# Redesigning an antibody against 6-carboxy-5,6,7,8-tetrahydropterin synthase

The target was 6-carboxy-5,6,7,8-tetrahydropterin synthase from Candidatus Marinimicrobia: MLEISKEFTFDMAHRLALHSGKCKNLHGHSYRLQVFLSSEKNSQGMIADFAEIKNMVKKEILSLLDHSTAIWSKDEMLMKAIPECFKRTVLPFETTAENLAEWIFVTLEKNEPRISKVILWETPASQAIYTR

The starting antibody Fv, with its heavy chain (HC) and light chain (LC) each numbered sequentially: VH: QVQLQQSGPELVRPGVSVKISCKGSGYTFNSPKMHWVKQSHAESLEWIGVINLNNGRTNYNQKFKDKATMTVDISSSTAYLELARLTSEDSAIYYCARLDQILNAFDYWGQGTLVTVSS VL: DIVMTQTPKFLLVSAGDKVTITCKASQSVQRYFTWYQQKPGQSPKLLIYYVSNRAAGVPDRFTGSGYGTDFTFTISTVQAEDLAVYFCQQDYSRPYTFGGGTKVEIK

Folding the sequences together gives this model.
């Protein structure tokens, strides 16, 4: 059983509407995303082509999240405050690192069942790890 | 504005195959996938599988792998579902549907195609 | 496969009554859980996604709750137009699976 990974970055603004501290304010992170695949090698001696992994994550995740404001669908204040002329990504959950990592994993697994782990850093020192 | 238009009803004899179509309009989507769902009676919905409209890649519910074949005409962005060696158990309404990856839900459904297999 | 067990199978109610439908998953689906409404002769319609989020245009008498394996759908004051079959569905893991449906009739 082998494991490979690919790293990505994206910049995203958000807030945690139910938070009692600083994260209740609109703020941003330079996120680092690491996606892991685990499988036996194919007939070419590989698990997957890294270019295919890159294209999948770019199309499914980065196209939505990068340079966007992520807004919880029930956060009516932020929904009204950010005009639709800006890139907005409305999500059905509070945009915690934990919820984002889970959502990224589930979304990617629909295209690539060999996904084994997602790691999302919202700061260089703070990460959420999701495995099934 | 998003509409999924399916081909009309099919009445066929046992043992033949049928091919039904689904074409979307009025929407551009980041993930160009089409799902198929079988409704054999009012209380029975079953997911058949999904096809990528850009490259034809498929993922099937194993229950349907020997019955159903999903294809796409990439130039017209039309999805097809072919059902082989039909029996009375294949009589159903077949839907195409779009799964929204943000919502994780089927937010657009075709009108359904009734397939009736009669002896 | 994740089995979705939906109860009850049938409800006969009066307009204004509260309707409660439950759905149990054979293993955790987290919050990747959806309710659909299918009126007679129509395709299924998205009603509630991610457990509790109403789709656009869905009245607030429709609510959903739950997490993991146990989910509940409620119509607070049922209307005549709510006559339909209601389905639960998980999209956490393939194959995606549906509940057996609950037929709601209005007397």

Every structure here is a computed model, and every binding outcome is a prediction rather than a measurement.

Trial 1. Changing LC tyrosine 32 to histidine and LC arginine 94 to glutamate was a large predicted setback from the starting design, which remained the current lead. LC Tyr32, in CDR-L1, had rested against the target's helical Glu102 and Val106. LC Arg94, in CDR-L3, had lain along target Lys110 and hydrogen-bonded to its backbone. The variant could not be placed reliably on the target, so there were no new contacts to inspect, and neither the smaller ring nor the reversed charge could be singled out.

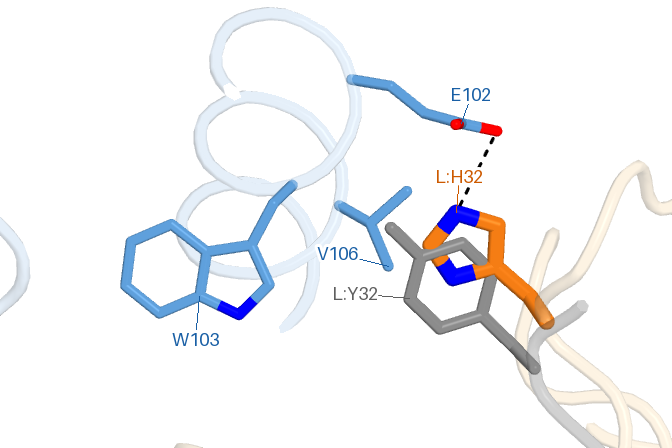
LC tyrosine 32 to histidine, with the old side chain in gray, the new one in orange, and target Glu102, Trp103 and Val106 in blue. Throughout, dashed lines are the polar contacts of just the one model drawn; the discussion ignores those that don't recur across predictions.

Trial 2. With LC tyrosine 96 changed to phenylalanine, the target was predicted to be engaged about as well as by the current lead. Either ring at this CDR-L3 position sat against target Lys110, suggesting that the ring made the useful contact and the hydroxyl added little. The substitution was not kept.

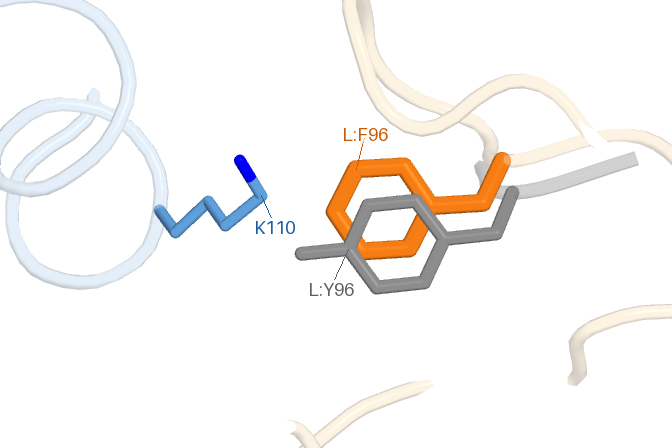
LC tyrosine 96 to phenylalanine, beside target Lys110.

Trial 3. Next came LC tyrosine 32 to asparagine together with LC arginine 94 to lysine. This binder was predicted to bind far more weakly than the current lead and was dropped. Again no dependable complex emerged, leaving the fate of the contacts with target Glu102, Val106 and Lys110 unknown. Preserving the positive charge at LC position 94 was not enough. Losing the tyrosine was a plausible cause, though the paired substitutions could not establish that.

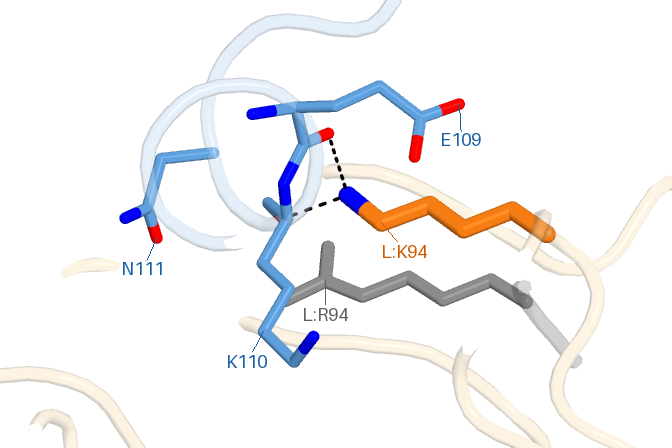
LC arginine 94 to lysine, near target Glu109, Lys110 and Asn111.

Trial 4. For LC serine 93 to tyrosine, predicted affinity rose above that of the current lead. The small CDR-L3 serine had only grazed Arg132, the target's last residue, whereas the tyrosine lay against it. An aromatic ring offers a broad face to arginine's flat, charged end, which may explain the gain. Neighboring LC Tyr92 gave up its own packing with Arg132, while HC Lys33 and HC Gln101 settled against target Asn111 and Glu60, respectively. This design became the current lead.

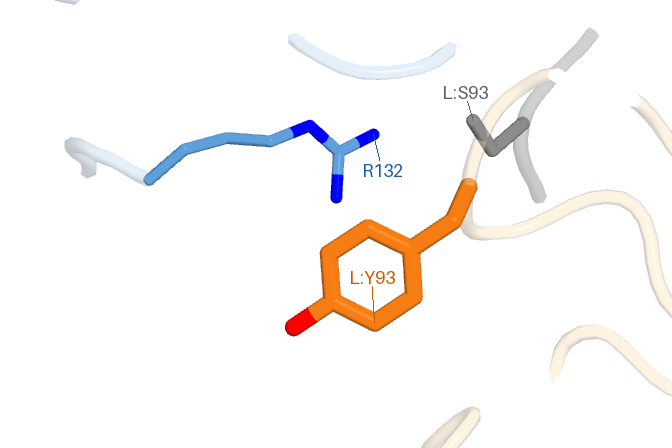
LC serine 93 to tyrosine, beside target Arg132.

Trial 5. Pairing LC tyrosine 32 to histidine with LC tyrosine 92 to tryptophan brought a large predicted setback, and the pair was discarded. LC His32 still touched target Glu102 and Val106 and formed a hydrogen bond to Glu102, but lacked the one Tyr32 made to the backbone of target Trp103 in the current lead. LC Trp92 lay against target Val106, Tyr130 and Arg132, yet lost the tyrosine's hydrogen bonds to Glu102 and Tyr130. LC Tyr93 also lost its packing with Arg132. The tyrosines' particular reach and hydrogen bonding probably mattered, although the cost could not be divided between them.

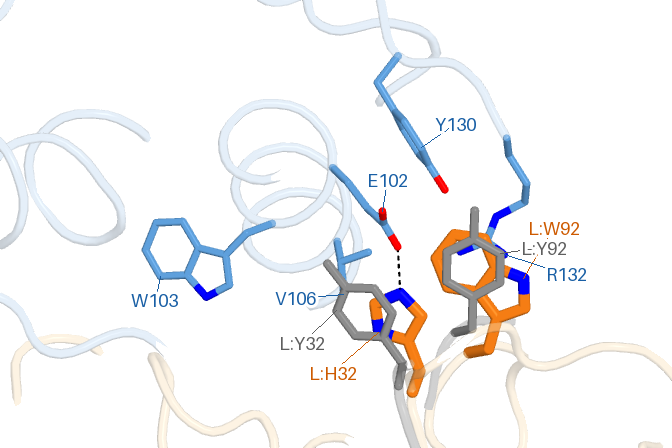
LC tyrosine 92 to tryptophan and LC tyrosine 32 to histidine, with target Glu102, Trp103, Val106, Tyr130 and Arg132.

Trial 6. With HC phenylalanine 29 changed to aspartate, modeled binding stayed about level with the current lead. Neither residue at this CDR-H1 position made a lasting contact with the target, which may be why so drastic a change in chemistry passed quietly. That said little about its effect on the antibody's own stability. It was not carried forward.

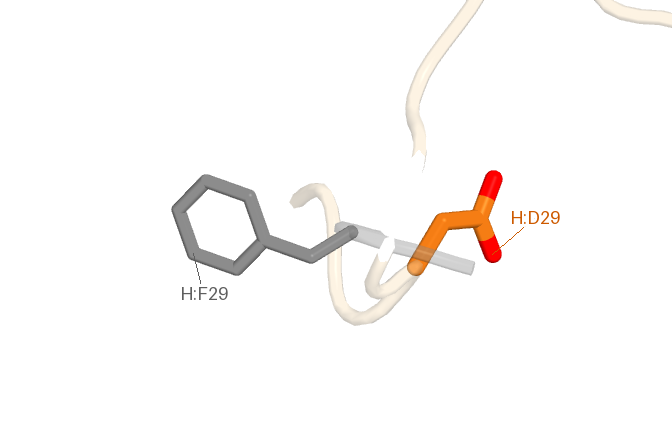
HC phenylalanine 29 to aspartate, with no target residue close enough to be drawn.

Trial 7. The binder carrying LC tyrosine 49 to methionine was predicted to bind more weakly than the current lead and was set aside. Although it belongs to the framework, LC Tyr49 had leaned on Pro92 in a target loop, and methionine made no stable contact in its place. Aromatic rings pair well with proline, and a flexible chain was probably a poor stand-in. New contacts elsewhere, including a backbone hydrogen bond from HC Ile102 to target Trp103, did not make up the difference.

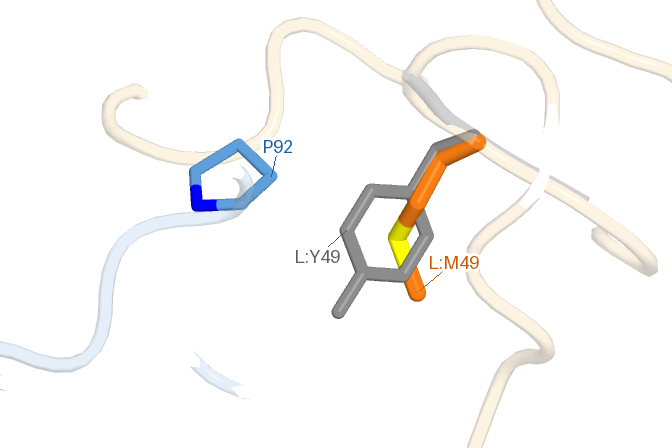
LC tyrosine 49 to methionine, near target Pro92.

Trial 8. For HC lysine 33 to tyrosine, predicted affinity improved on the current lead. This CDR-H1 lysine had formed a salt bridge with target Glu60 and touched Asn111. Tyrosine gave up the charge pairing but fitted against both helical residues. An exposed salt bridge can be worth little in water, so covering this surface with a rigid ring may have been the better trade. HC Asn59 and Asn104 also gained contact with target Pro113 and Lys110, respectively, while HC Gln101 and Ile102 lost some packing. The variant became the current lead.

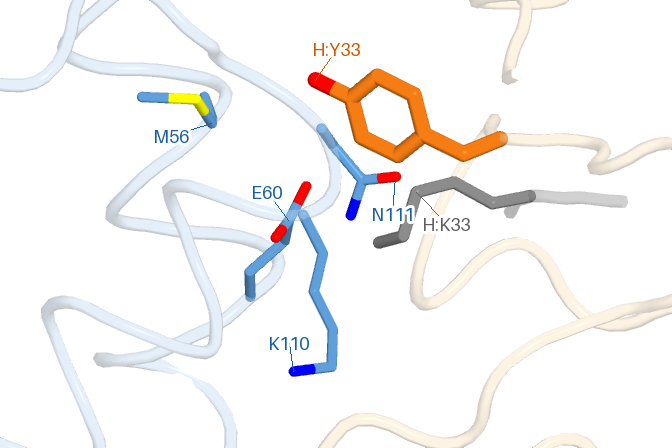
HC lysine 33 to tyrosine, among target Met56, Glu60, Lys110 and Asn111.

Trial 9. Changing HC glutamine 101 to lysine was predicted to be roughly neutral. Both CDR-H3 residues touched target Leu64 and hydrogen-bonded through their backbone to Trp103. Lysine added a salt bridge with target Glu60, packing with Glu60 and Thr107, and hydrogen bonds to the backbone of Lys59 and Glu60. The cost of stripping water from its charge may have offset these gains, as may the contacts lost by HC Asn104 and LC Asn53. The glutamine stayed.

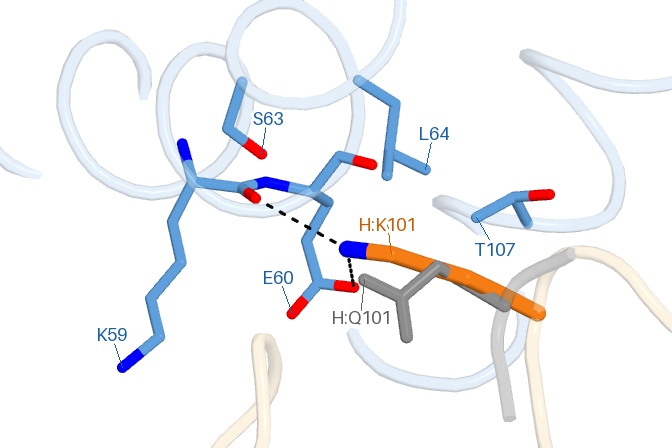
HC glutamine 101 to lysine, with target Lys59, Glu60, Ser63, Leu64 and Thr107.

Trial 10. With HC asparagine 30 changed to threonine, the target was engaged about as well in the prediction as by the current lead. Both small polar side chains only brushed target Lys59 from CDR-H1, so there seemed to be little to gain or lose. The current lead was unchanged.

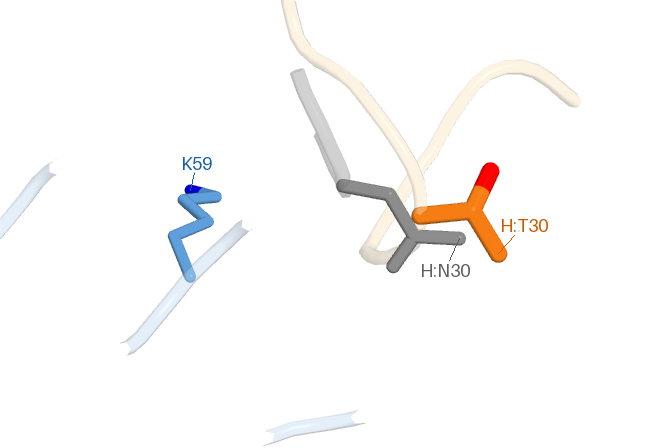
HC asparagine 30 to threonine, near target Lys59.

Trial 11. LC tyrosine 32 to leucine gave a binder expected to bind far more weakly than the current lead. Leucine still reached target Val106 but lost the contact with Glu102 and the hydrogen bond to the Trp103 backbone. LC Tyr92 also let go of Glu102 and Val106, suggesting that the two tyrosines supported each other. This substitution isolated LC position 32, and the result fitted the earlier histidine and asparagine variants: none of the three offered tyrosine's long ring with a hydroxyl at its tip. Tyr32 was retained.

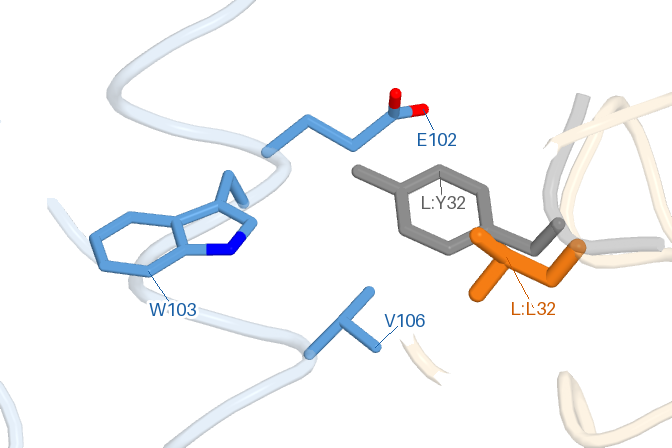
LC tyrosine 32 to leucine, facing target Glu102, Trp103 and Val106.

Trial 12. For HC arginine 57 to phenylalanine, predicted affinity showed no real departure from the current lead. The CDR-H2 arginine had formed a salt bridge with target Glu52 but also sat near the positive charge of target Arg114. Phenylalanine made no persistent contact, so removing an attraction and a repulsion together may have canceled out. It was not adopted.

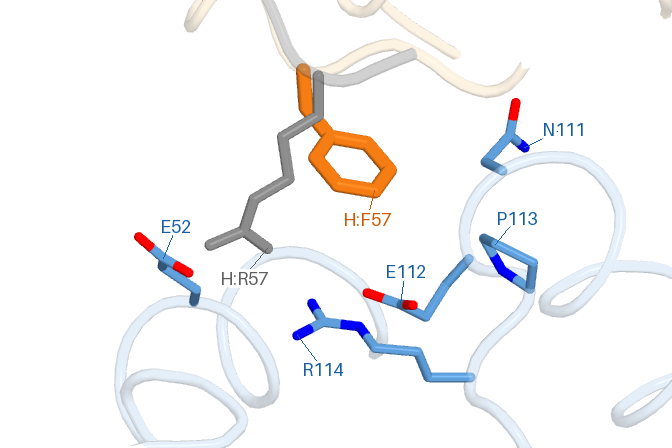
HC arginine 57 to phenylalanine, with target Glu52, Asn111, Glu112, Pro113 and Arg114.

Trial 13. HC asparagine 30 to glycine came out as a neutral change in the prediction and was not kept. Like asparagine and threonine, glycine had only a glancing contact with target Lys59. Since even removing the side chain made little difference, this position appeared to contribute little to the interface.

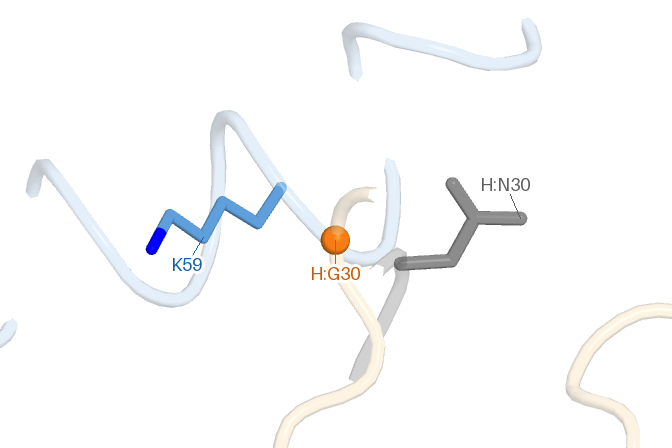
HC asparagine 30 to glycine, near target Lys59.

Trial 14. With LC tyrosine 50 changed to isoleucine, predicted engagement was far worse than with the current lead, which stayed in place. The CDR-L2 tyrosine had covered both Pro92 and Phe93 in the target loop, while isoleucine reached only Pro92. The hydrogen bonds from LC Tyr32 to target Trp103 and from LC Tyr92 to target Glu102 also disappeared. Despite some new HC contacts, losing the ring seemed to unsettle the wider LC interface.

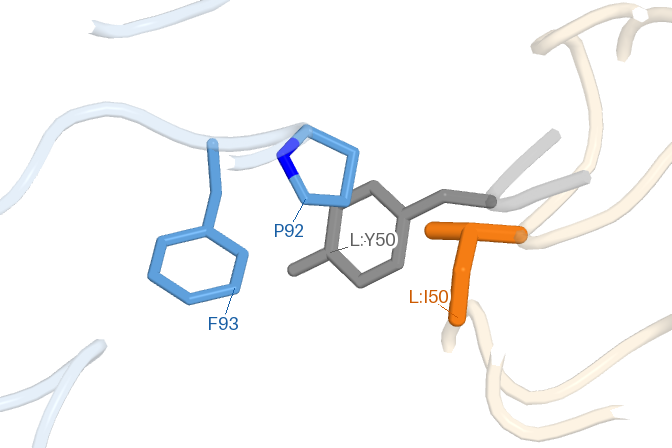
LC tyrosine 50 to isoleucine, beside target Pro92 and Phe93.

Trial 15. HC leucine 99 to phenylalanine was combined with HC isoleucine 102 to threonine, both in CDR-H3. This binder was predicted to bind more strongly than the current lead and replaced it. HC Phe99 lay against target Lys110 as leucine had, perhaps giving its long side chain a broader surface. HC Thr102 kept the contact with target Leu64 and, though smaller than isoleucine, also met Leu91 on a strand. Between them, HC Gln101 gained packing with target Trp103 and Thr107. The loop may have seated more snugly, but neither substitution could be credited alone.

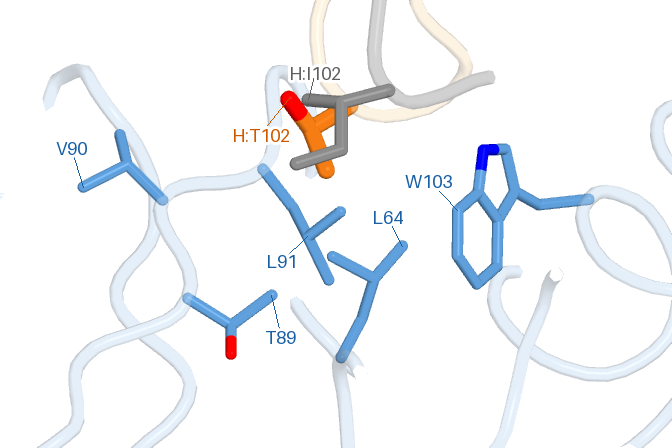
HC isoleucine 102 to threonine, with target Leu64, Thr89, Val90, Leu91 and Trp103.

That design was the best overall, with a confidently modeled interface and far better predicted binding than the start. It carried LC serine 93 to tyrosine, HC lysine 33 to tyrosine, HC leucine 99 to phenylalanine and HC isoleucine 102 to threonine.

Its sequence: VH: QVQLQQSGPELVRPGVSVKISCKGSGYTFNSPYMHWVKQSHAESLEWIGVINLNNGRTNYNQKFKDKATMTVDISSSTAYLELARLTSEDSAIYYCARFDQTLNAFDYWGQGTLVTVSS VL: DIVMTQTPKFLLVSAGDKVTITCKASQSVQRYFTWYQQKPGQSPKLLIYYVSNRAAGVPDRFTGSGYGTDFTFTISTVQAEDLAVYFCQQDYYRPYTFGGGTKVEIK

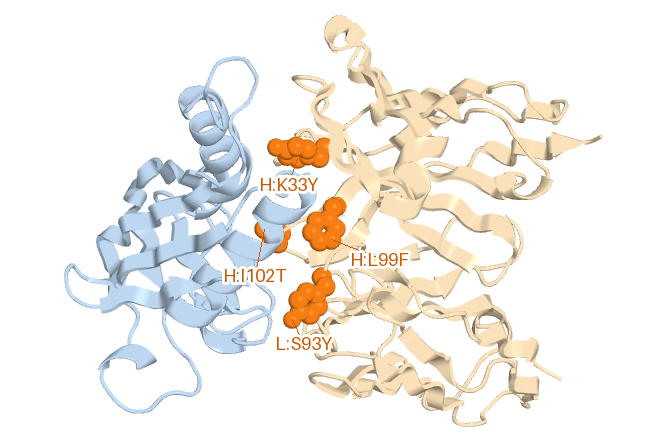
The final complex, with the target in pale blue, the binder in pale orange and the side chains that differ from the start as orange spheres.

Against this target, the predictions favored aromatic side chains, especially tyrosine. LC Tyr32 and Tyr92 supplied both rings and hydrogen bonds at the target helix bearing Glu102, Trp103 and Val106. LC Tyr49 and Tyr50 covered the target loop around Pro92, LC Tyr93 suited target Arg132, and HC Tyr33 spanned target Glu60 and Asn111. Target Lys110 was met by LC Asp91's negative charge, a ring at LC position 96, and HC Phe99, which was favored together with a compact HC Thr102 against target Leu64 and Leu91.

The predictions argued against trading LC Tyr32, Tyr49 or Tyr50 for smaller or nonaromatic residues. Changes at LC Tyr92 and Arg94 also called for caution, though they were only tested alongside the loss of Tyr32. An added salt bridge to target Glu60 brought no predicted advantage, and neither did the substitutions tried at HC positions 29, 30 and 57.